Client: The target is an IS5 family transposase from Halobacteria: MASLRRLAWMCRNLAKQHVDDPDVPAAPDGADGYAQWTQIALILFRVELEKSLRETEDYLNEMPGVLAVFDLDEAPHYSSFCRWENEYRMRELRRLLRA

The starting antibody Fv, numbered sequentially along each chain, is: VH: QVQLVQSGAEVKKPGASVKVSCKASGYTFTSRGIHWVRQAPGQGLEYMGWINPKNGNTNYAQKFQGRVTMTRDTSISTVYMEVRRLRSDDTAVYYCATGNSRLSVWGQGTLVTVSS VL: DIVMTQSPSSLSASVGDRVTITCRASQNIYRPVHWYQHEPGKAPKLLIYAADKLAGGVTSRFSGSGSGTDFTLTISTLQPEDFATYYCLQAFSDLFTFGGGTKVDIK

Co-folded model of the target and the binder:
Amino acid sequence: MASLRRLAWMCRNLAKQHVDDPDVPAAPDGADGYAQWTQIALILFRVELEKSLRETEDYLNEMPGVLAVFDLDEAPHYSSFCRWENEYRMRELRRLLRA
Amino acid sequence: QVQLVQSGAEVKKPGASVKVSCKASGYTFTSRGIHWVRQAPGQGLEYMGWINPKNGNTNYAQKFQGRVTMTRDTSISTVYMEVRRLRSDDTAVYYCATGNSRLSVWGQGTLVTVSS
Amino acid sequence: DIVMTQSPSSLSASVGDRVTITCRASQNIYRPVHWYQHEPGKAPKLLIYAADKLAGGVTSRFSGSGSGTDFTLTISTLQPEDFATYYCLQAFSDLFTFGGGTKVDIK
């Protein structure tokens, strides 16, 4: 449990270092308005956990401490993950976890 | 408009049980956790635990393990919190609150008085 | 168990004063600290979440700061309606913990 929150914090920091606007609120407007750093942080978290898109949504909602590290009160719907992962260069994001 | 409405005040004797209800409205009931917090007279806020309404999973603070049970009825968007084997120091106002990572909307509170 | 040590336990201040309340966590909890206002006879109200984010509908007189173990709630210009007890909450673990509270009395 503590290691998952530490992983979440690492994913948050890696994502914020990767984007131009790291200080934008995690969900500035509505459910579909997630900041780029938040999208990347959640993708990195899912990749490291090796969970499916649906499993990741359910997993995050069972772990209030992890959501709190991401400044969120709800996990994104799994379809948002699907959209994001089709838009990003996943090889580049996976490399962030190894740098 | 997110709202939590709790059942009314209760007076109980030591050794009895109390079951407080918390009815949610204005949002998708299964999308947010329901947490329980109490405040005894002259004391601060004390966190008791939470329930995931989607699957019924619970997590209780150690002080309440074995005496507290939280359940839900998704058909009426309601969570129940039961405290068994009541003692006089269980006298408190009991609050439900909704959220997954923060307690954003609170019920009005339910006074439970335990006296002989 | 993560212990949140809140100080002071009480204070008195005049309208217009700047008020600072602190919480210290017993371990590094990074940023998930929330601040609540509790007025007698009402339910608690969320003021600040994630250490420094203002909750919806909350006046900008309230602000928060900190990360790691030390966290601060500030009221920039105390008003008569700010008479209440204030609590920090750690939301880093799966089971939350409140600080002991700070009662703010208006002179």

Consultant: All structures and binding outcomes here are predictions, with no measurements behind them.

Client: What does light-chain Ile29→Asp + Ser93→Ala do?

Consultant: This mutant is predicted to bind more weakly than the start, which remains the incumbent. Light-chain Ile29 has no steady target contact, and Ser93 only grazes target Arg5 and Gly65. The mutant cannot be placed reliably, and those sparse contacts do not explain the loss.

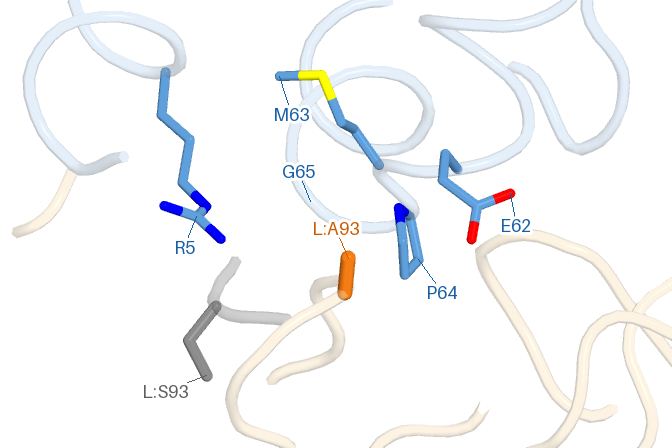
Light-chain Ser93→Ala overlaid on the earlier pose near target Arg5 and Gly65, with the old side chain gray, the new orange and target residues blue. Here and below, any dashes link polar atoms that lie close in one sampled model; a bond that most other predictions lack is treated as absent in the text.

Client: What about heavy-chain Gly99→Leu + Arg102→Tyr with light-chain Pro32→Leu + Asp94→Gly?

Consultant: Predicted binding is weaker. In the incumbent, heavy-chain Arg102 packs against target Asp73, which Gly99 brushes. Light-chain Pro32 rests on target Ala68 and Val69, and light-chain Asp94 pairs with target Arg5. Crowding or the lost charge pair may matter, but there is no dependable new structure to tell.

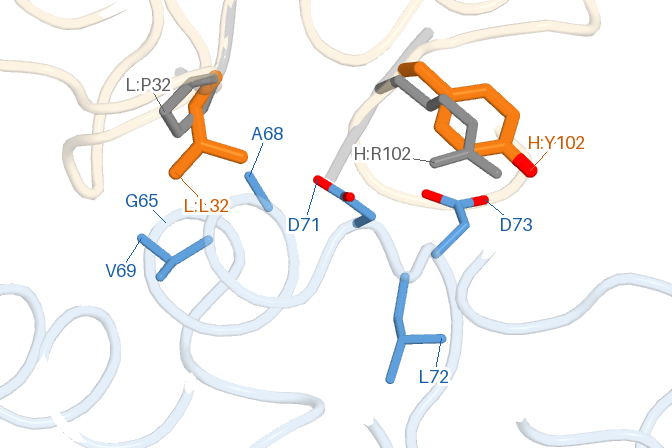
Light-chain Pro32→Leu and heavy-chain Arg102→Tyr overlaid on the earlier pose near target Ala68, Val69 and Asp73.

Client: And heavy-chain Ser101→Thr?

Consultant: It is expected to reduce affinity. This CDR-H3 serine nestles against target Leu67 and Ala68 while hydrogen bonding to Asp73 and the Leu72 backbone. Threonine keeps the hydroxyl but adds a methyl group that may not fit, although its placement is uncertain.

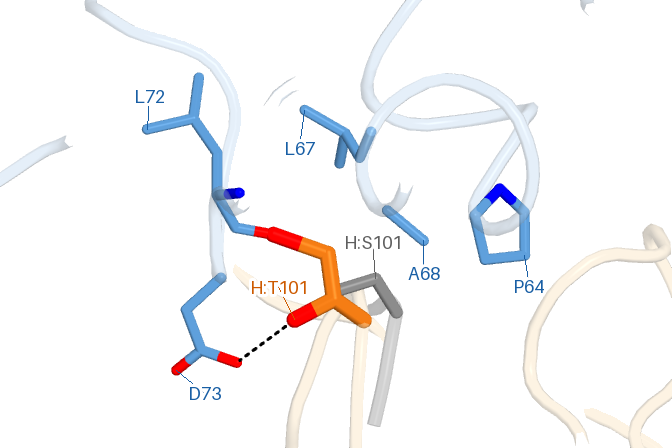
Heavy-chain Ser101→Thr beside target Leu67, Ala68, Leu72 and Asp73.

Client: How does heavy-chain Gly33→His + Asn52→Arg with light-chain Arg31→Gln + Ser93→Ala fare?

Consultant: It is predicted to bind more tightly and becomes the incumbent. Where glycine had no steady contact, heavy-chain His33 packs against target Glu62 and Pro64 and hydrogen bonds to the Glu62 backbone. Heavy-chain Arg52 replaces a hydrogen bond to target Glu62 with salt bridges to Asp58 and Glu62, though heavy-chain Trp50 loses its packing on that glutamate.

Light-chain Gln31 stays against target Trp9 and hydrogen bonds to target Arg12, previously a like-charged neighbor. Light-chain position 93 remains marginal. Better charge matching and a filled gap plausibly help, but no single mutation can be credited.

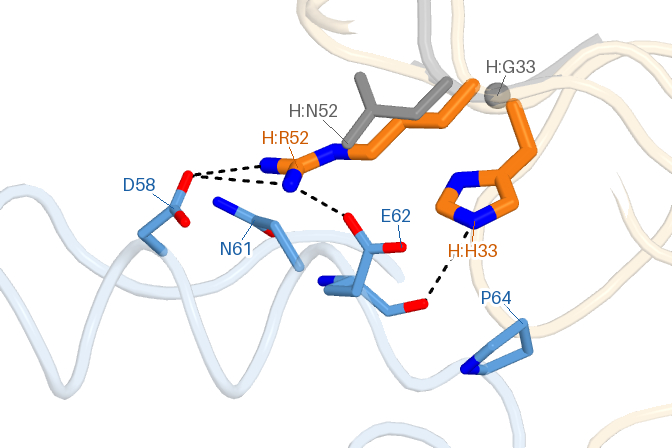
Heavy-chain Gly33→His + Asn52→Arg with target Asp58, Asn61, Glu62 and Pro64.

Client: What happens with light-chain Pro32→Asn?

Consultant: The mutation is predicted to destabilize the complex. Proline lies against target Ala68 and Val69, and no reliable arrangement emerges for asparagine. With these neighboring residues, a polar amide may not make up for the ring's packing.

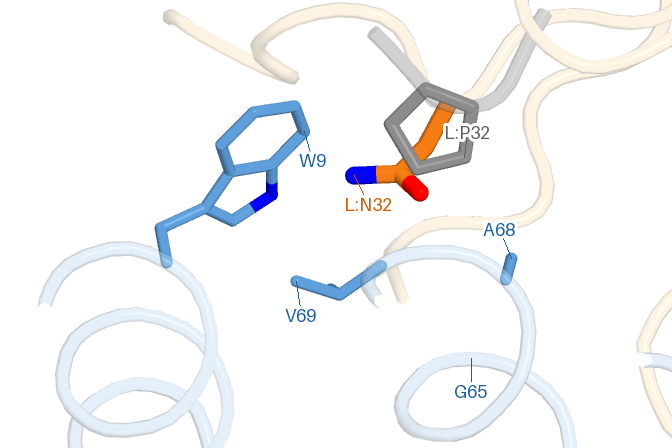
Light-chain Pro32→Asn near target Gly65, Ala68 and Val69.

Client: And heavy-chain Ser101→Thr on this incumbent?

Consultant: Predicted binding is far weaker. The mutant's geometry is again unresolved, but a loss in both backgrounds suggests that serine's niche between target Ala68, Leu72 and Asp73 has little room for branching.

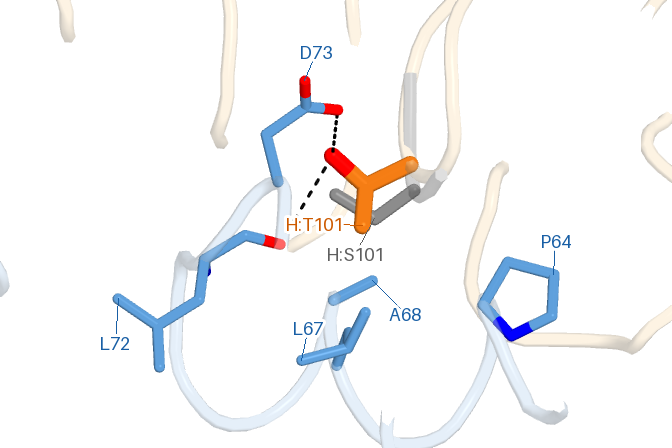
Heavy-chain Ser101→Thr among target Leu67, Ala68, Leu72 and Asp73.

Client: What of heavy-chain Ser31→Glu?

Consultant: Expected affinity is about unchanged, so the incumbent stays. Serine only skims target Glu74, and glutamate puts a like charge near it. Perhaps this peripheral position lets the side chain avoid much repulsion.

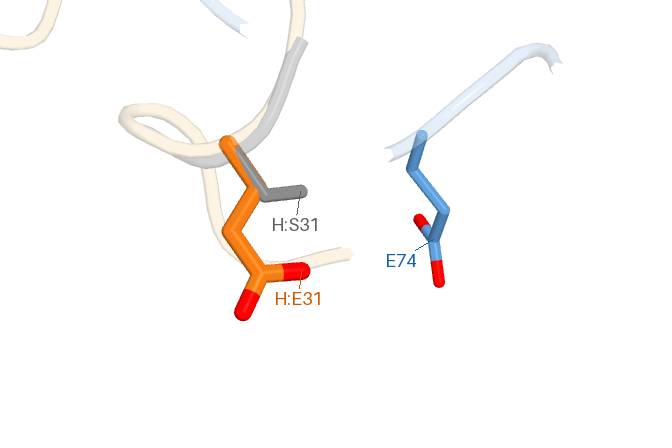
Heavy-chain Ser31→Glu next to target Glu74.

Client: And light-chain Gln31→Asp?

Consultant: It is predicted to bind about equally, and glutamine is kept. Aspartate turns the hydrogen bond with target Arg12 into a salt bridge, but gives up packing on Trp9 and approaches the negative Asp71. Light-chain Pro32 and Phe92 also lose their packing against target Val69. The gains and losses may cancel.

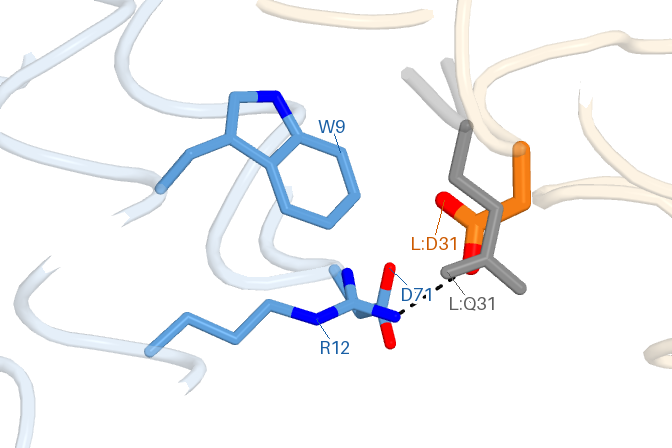
Light-chain Gln31→Asp with target Trp9, Arg12 and Asp71.

Client: How about heavy-chain Arg52→Lys with light-chain Tyr30→Ile + Ala93→Ser?

Consultant: That is expected to reduce affinity sharply. Heavy-chain Arg52 bridges target Asp58 and Glu62, light-chain Tyr30 leans on target Trp9, and light-chain Ala93 makes little contact. Lysine lacks arginine's broad bonding group and isoleucine lacks an aromatic face. Either could matter, but no trustworthy structure shows which.

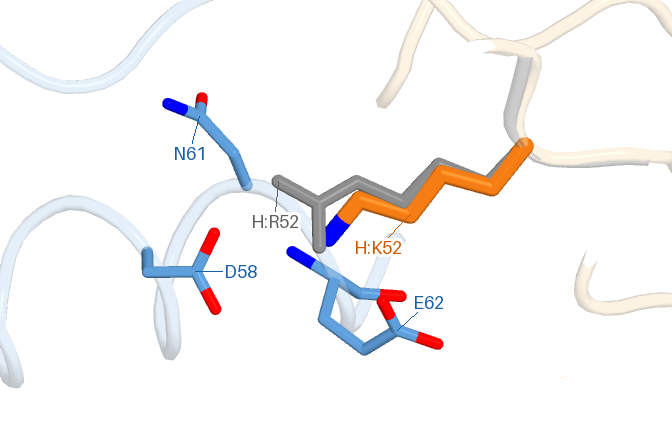
Heavy-chain Arg52→Lys overlaid on the earlier pose near target Asp58, Asn61 and Glu62.

Client: What does heavy-chain Arg52→Gln + Lys54→Ile + Asn55→Ala with light-chain Pro32→Val do?

Consultant: It is predicted to bind far more weakly. The original heavy-chain residues engage target Asp58 and Glu62 through salt bridges and a hydrogen bond, so stripping their charges and donors probably hurts. However, the proline against target Ala68 and Val69 changes too, and the new contacts are uncertain.

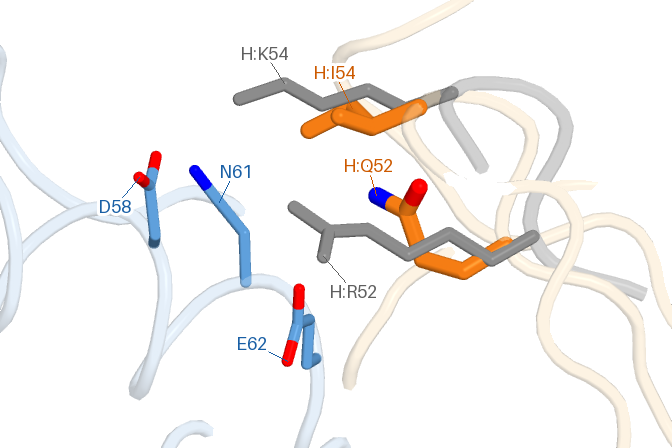
Heavy-chain Arg52→Gln + Lys54→Ile facing target Asp58, Asn61 and Glu62.

Client: And light-chain Asp94→Phe?

Consultant: Predicted binding is stronger, and the mutation is carried forward. This aspartate paired with target Arg5 at the start, but in the incumbent it hardly reaches the target. Phenylalanine packs against target Met63 and Pro64, suggesting that this patch suits a hydrophobic partner. Elsewhere, heavy-chain Ser31 gains a hydrogen bond to target Glu74.

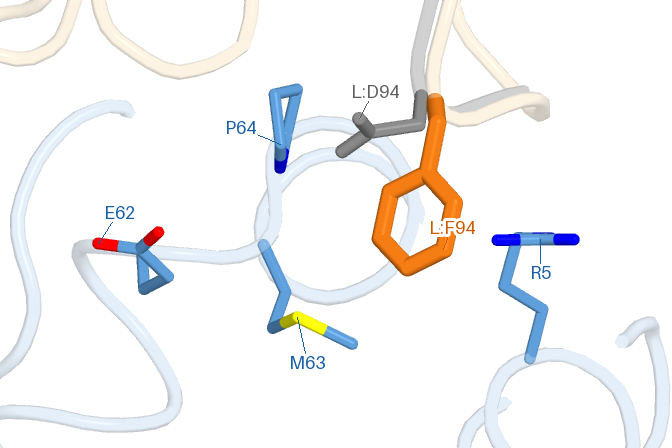
Light-chain Asp94→Phe near target Arg5, Met63 and Pro64.

Client: What about light-chain Phe92→Leu?

Consultant: It is expected to enhance affinity, giving a new incumbent. Leucine keeps the packing and backbone hydrogen bond with target Arg5 but drops the contact with Val69, and heavy-chain Ser31 loses its new bond. The contacts do not account for this gain.

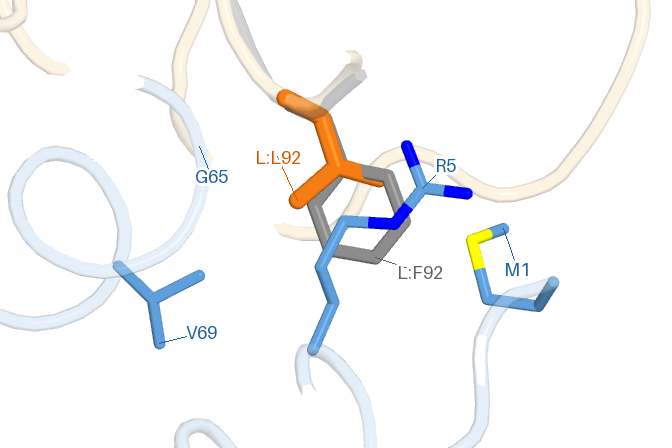
Light-chain Phe92→Leu beside target Arg5, Gly65 and Val69.

Client: How does heavy-chain Arg52→Lys + Gly99→Tyr with light-chain Tyr30→Leu + Ala93→Trp compare?

Consultant: It is predicted to destabilize the complex greatly. It replaces the arginine facing target Asp58 and Glu62 and the ring against target Trp9. It also puts bulky aromatics where small residues skirt target Asp73 and Gly65. Lost contacts and crowding are both plausible, with no credible pose to separate them.

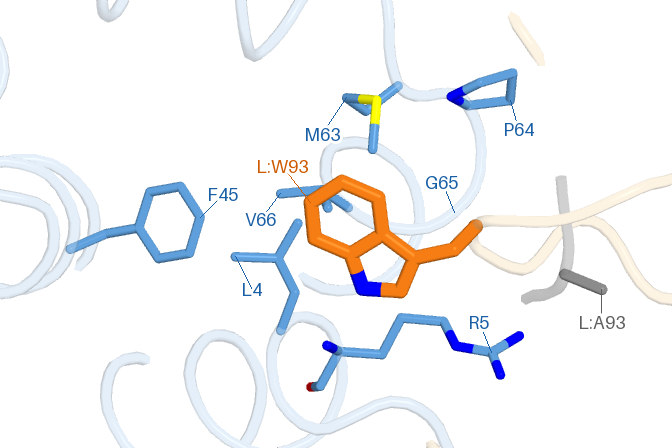
Light-chain Ala93→Trp overlaid on the earlier pose near target Arg5, Met63, Pro64 and Gly65.

Client: And heavy-chain Arg102→Lys with light-chain Ile29→Asp + Leu92→Gly?

Consultant: Predicted binding is much weaker. Heavy-chain Lys102 trades packing and a backbone hydrogen bond with target Asp73 for a salt bridge. Light-chain Asp29 gains a salt bridge to target Arg5, while light-chain Gly92 leaves that arginine and bonds to the target's Gly65 backbone. Packing shifts around target Glu62, and light-chain Gln31 loses target Trp9 and Arg12. New salt bridges apparently cannot offset the losses, or perhaps glycine's flexibility.

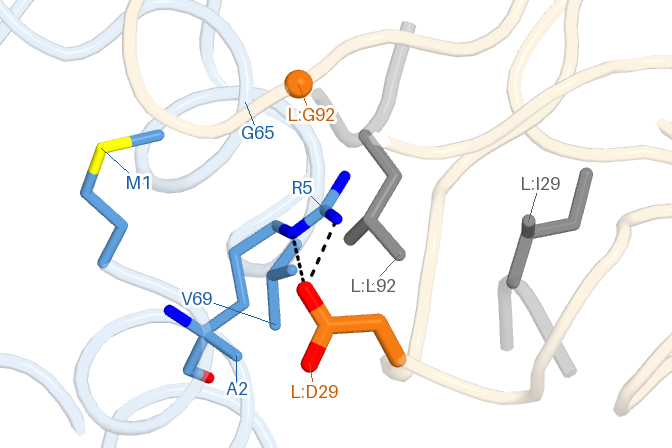
Light-chain Ile29→Asp + Leu92→Gly with target Arg5, Gly65 and Val69.

Client: What comes of light-chain Ile29→Asp + Pro32→Asn + Ala91→Leu?

Consultant: The combination is predicted to stabilize the complex and becomes the incumbent. Light-chain Asp29 forms a salt bridge with target Arg5, and light-chain Leu91, marginal as alanine, takes over from Leu92 in making a backbone hydrogen bond to that arginine. Light-chain Asn32 still packs against target Ala68 and now bonds to the Gly65 and Val69 backbones.

Heavy-chain Arg102 gains a salt bridge to target Asp71, while heavy-chain Lys54 loses its bridge to target Asp58. Since Pro32→Asn alone was unfavorable earlier, its effect may depend on its neighbors, or the other mutations may outweigh it.

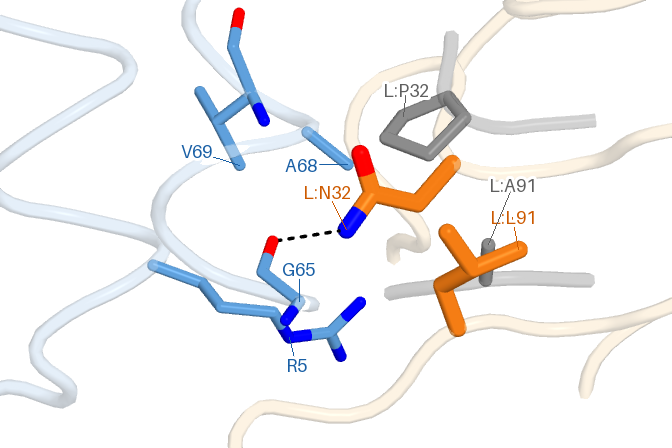
Light-chain Pro32→Asn + Ala91→Leu near target Arg5, Gly65, Ala68 and Val69.

Client: And light-chain Asp29→Gly?

Consultant: This mutant is predicted to bind more weakly. The salt bridge to target Arg5 disappears, along with more distant contacts, including the bridge from heavy-chain Arg102 to target Asp71. Aspartate seems useful in this loop, although it did not guarantee a gain in earlier combinations.

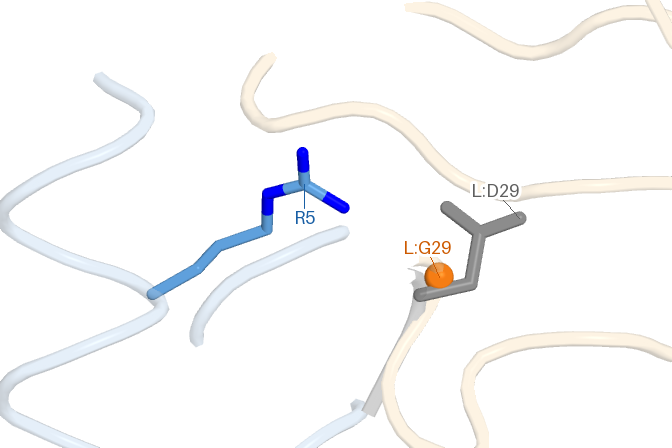
Light-chain Asp29→Gly beside target Arg5.

Client: What about heavy-chain Asn57→Leu + Asn100→Ser?

Consultant: The pair is expected to enhance affinity, and both are kept. Heavy-chain Leu57 swaps a hydrogen bond to target Glu62 for packing. Heavy-chain Ser100 sheds packing against target Asp73 but preserves the hydrogen bonds. Heavy-chain Arg32 gains a salt bridge with target Glu74, and new packing appears at target Asn61 and Met63, while heavy-chain Arg52 loses its salt bridges. The benefit may lie in this wider resettling, and neither mutation is isolated.

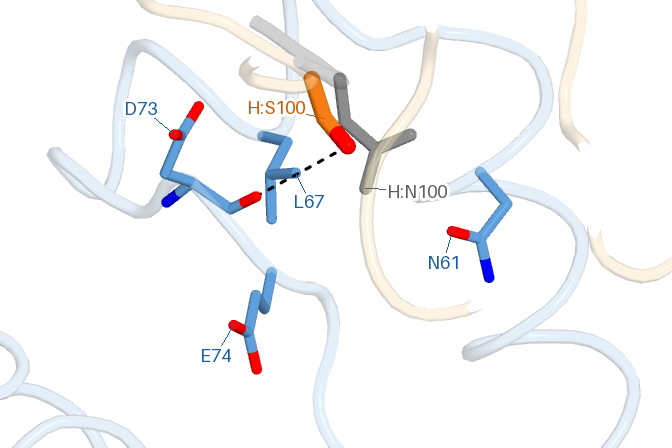
Heavy-chain Asn100→Ser with target Asn61, Asp73 and Glu74.

Client: And light-chain Phe94→Trp?

Consultant: Predicted binding is weaker, so phenylalanine stays. Either ring lies against target Met63, but with tryptophan, heavy-chain Arg32 loses its salt bridge to target Glu74. The larger ring may shift how the antibody sits.

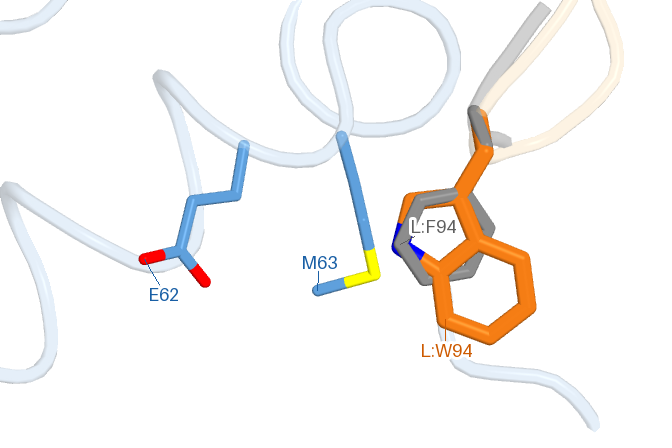
Light-chain Phe94→Trp near target Glu62 and Met63.

Client: Which design is best overall?

Consultant: The incumbent, which is predicted to bind far more tightly than the start. It carries heavy-chain Gly33→His + Asn52→Arg + Asn57→Leu + Asn100→Ser and light-chain Ile29→Asp + Arg31→Gln + Pro32→Asn + Ala91→Leu + Phe92→Leu + Ser93→Ala + Asp94→Phe.

Its sequence is: VH: QVQLVQSGAEVKKPGASVKVSCKASGYTFTSRHIHWVRQAPGQGLEYMGWIRPKNGLTNYAQKFQGRVTMTRDTSISTVYMEVRRLRSDDTAVYYCATGSSRLSVWGQGTLVTVSS VL: DIVMTQSPSSLSASVGDRVTITCRASQNDYQNVHWYQHEPGKAPKLLIYAADKLAGGVTSRFSGSGSGTDFTLTISTLQPEDFATYYCLQLLAFLFTFGGGTKVDIK

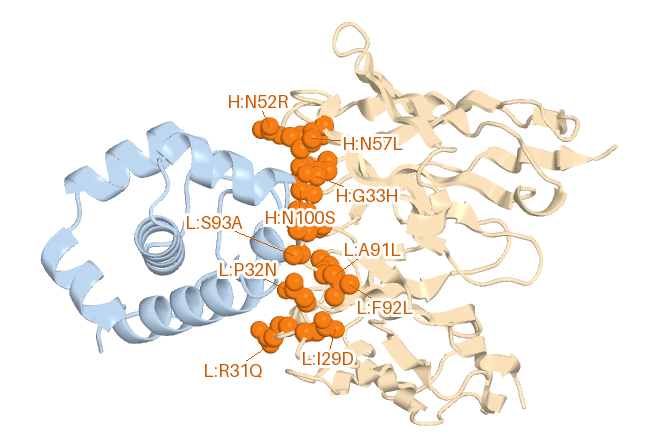
The whole final complex, with the target pale blue, the binder pale orange and side chains that differ from the start as orange spheres.

Client: What does this target want from a binder?

Consultant: Along target Asp71 to Glu74, the predictions favor small hydrogen-bonding residues at heavy-chain 100 and 101, flanked by positive heavy-chain Arg32 and Arg102. Target Asn61 to Pro64 suits broad packing from heavy-chain His33, Trp50, Arg52 and Leu57 and light-chain Phe94 and Phe96. Near target Arg5, they favor acidic light-chain Asp29 and leucine over phenylalanine at light-chain 92. Aromatic light-chain Tyr30 and neutral, polar Gln31 cover target Trp9 and Arg12.

They most directly disfavor threonine at heavy-chain 101, glycine at light-chain 29 and tryptophan in place of light-chain Phe94. Enlarging heavy-chain Gly99 or replacing heavy-chain Arg52, heavy-chain Arg102 or light-chain Tyr30 also looks risky, though that evidence comes only from combinations. Extra salt bridges bring no dependable predicted gain when they cost existing packing.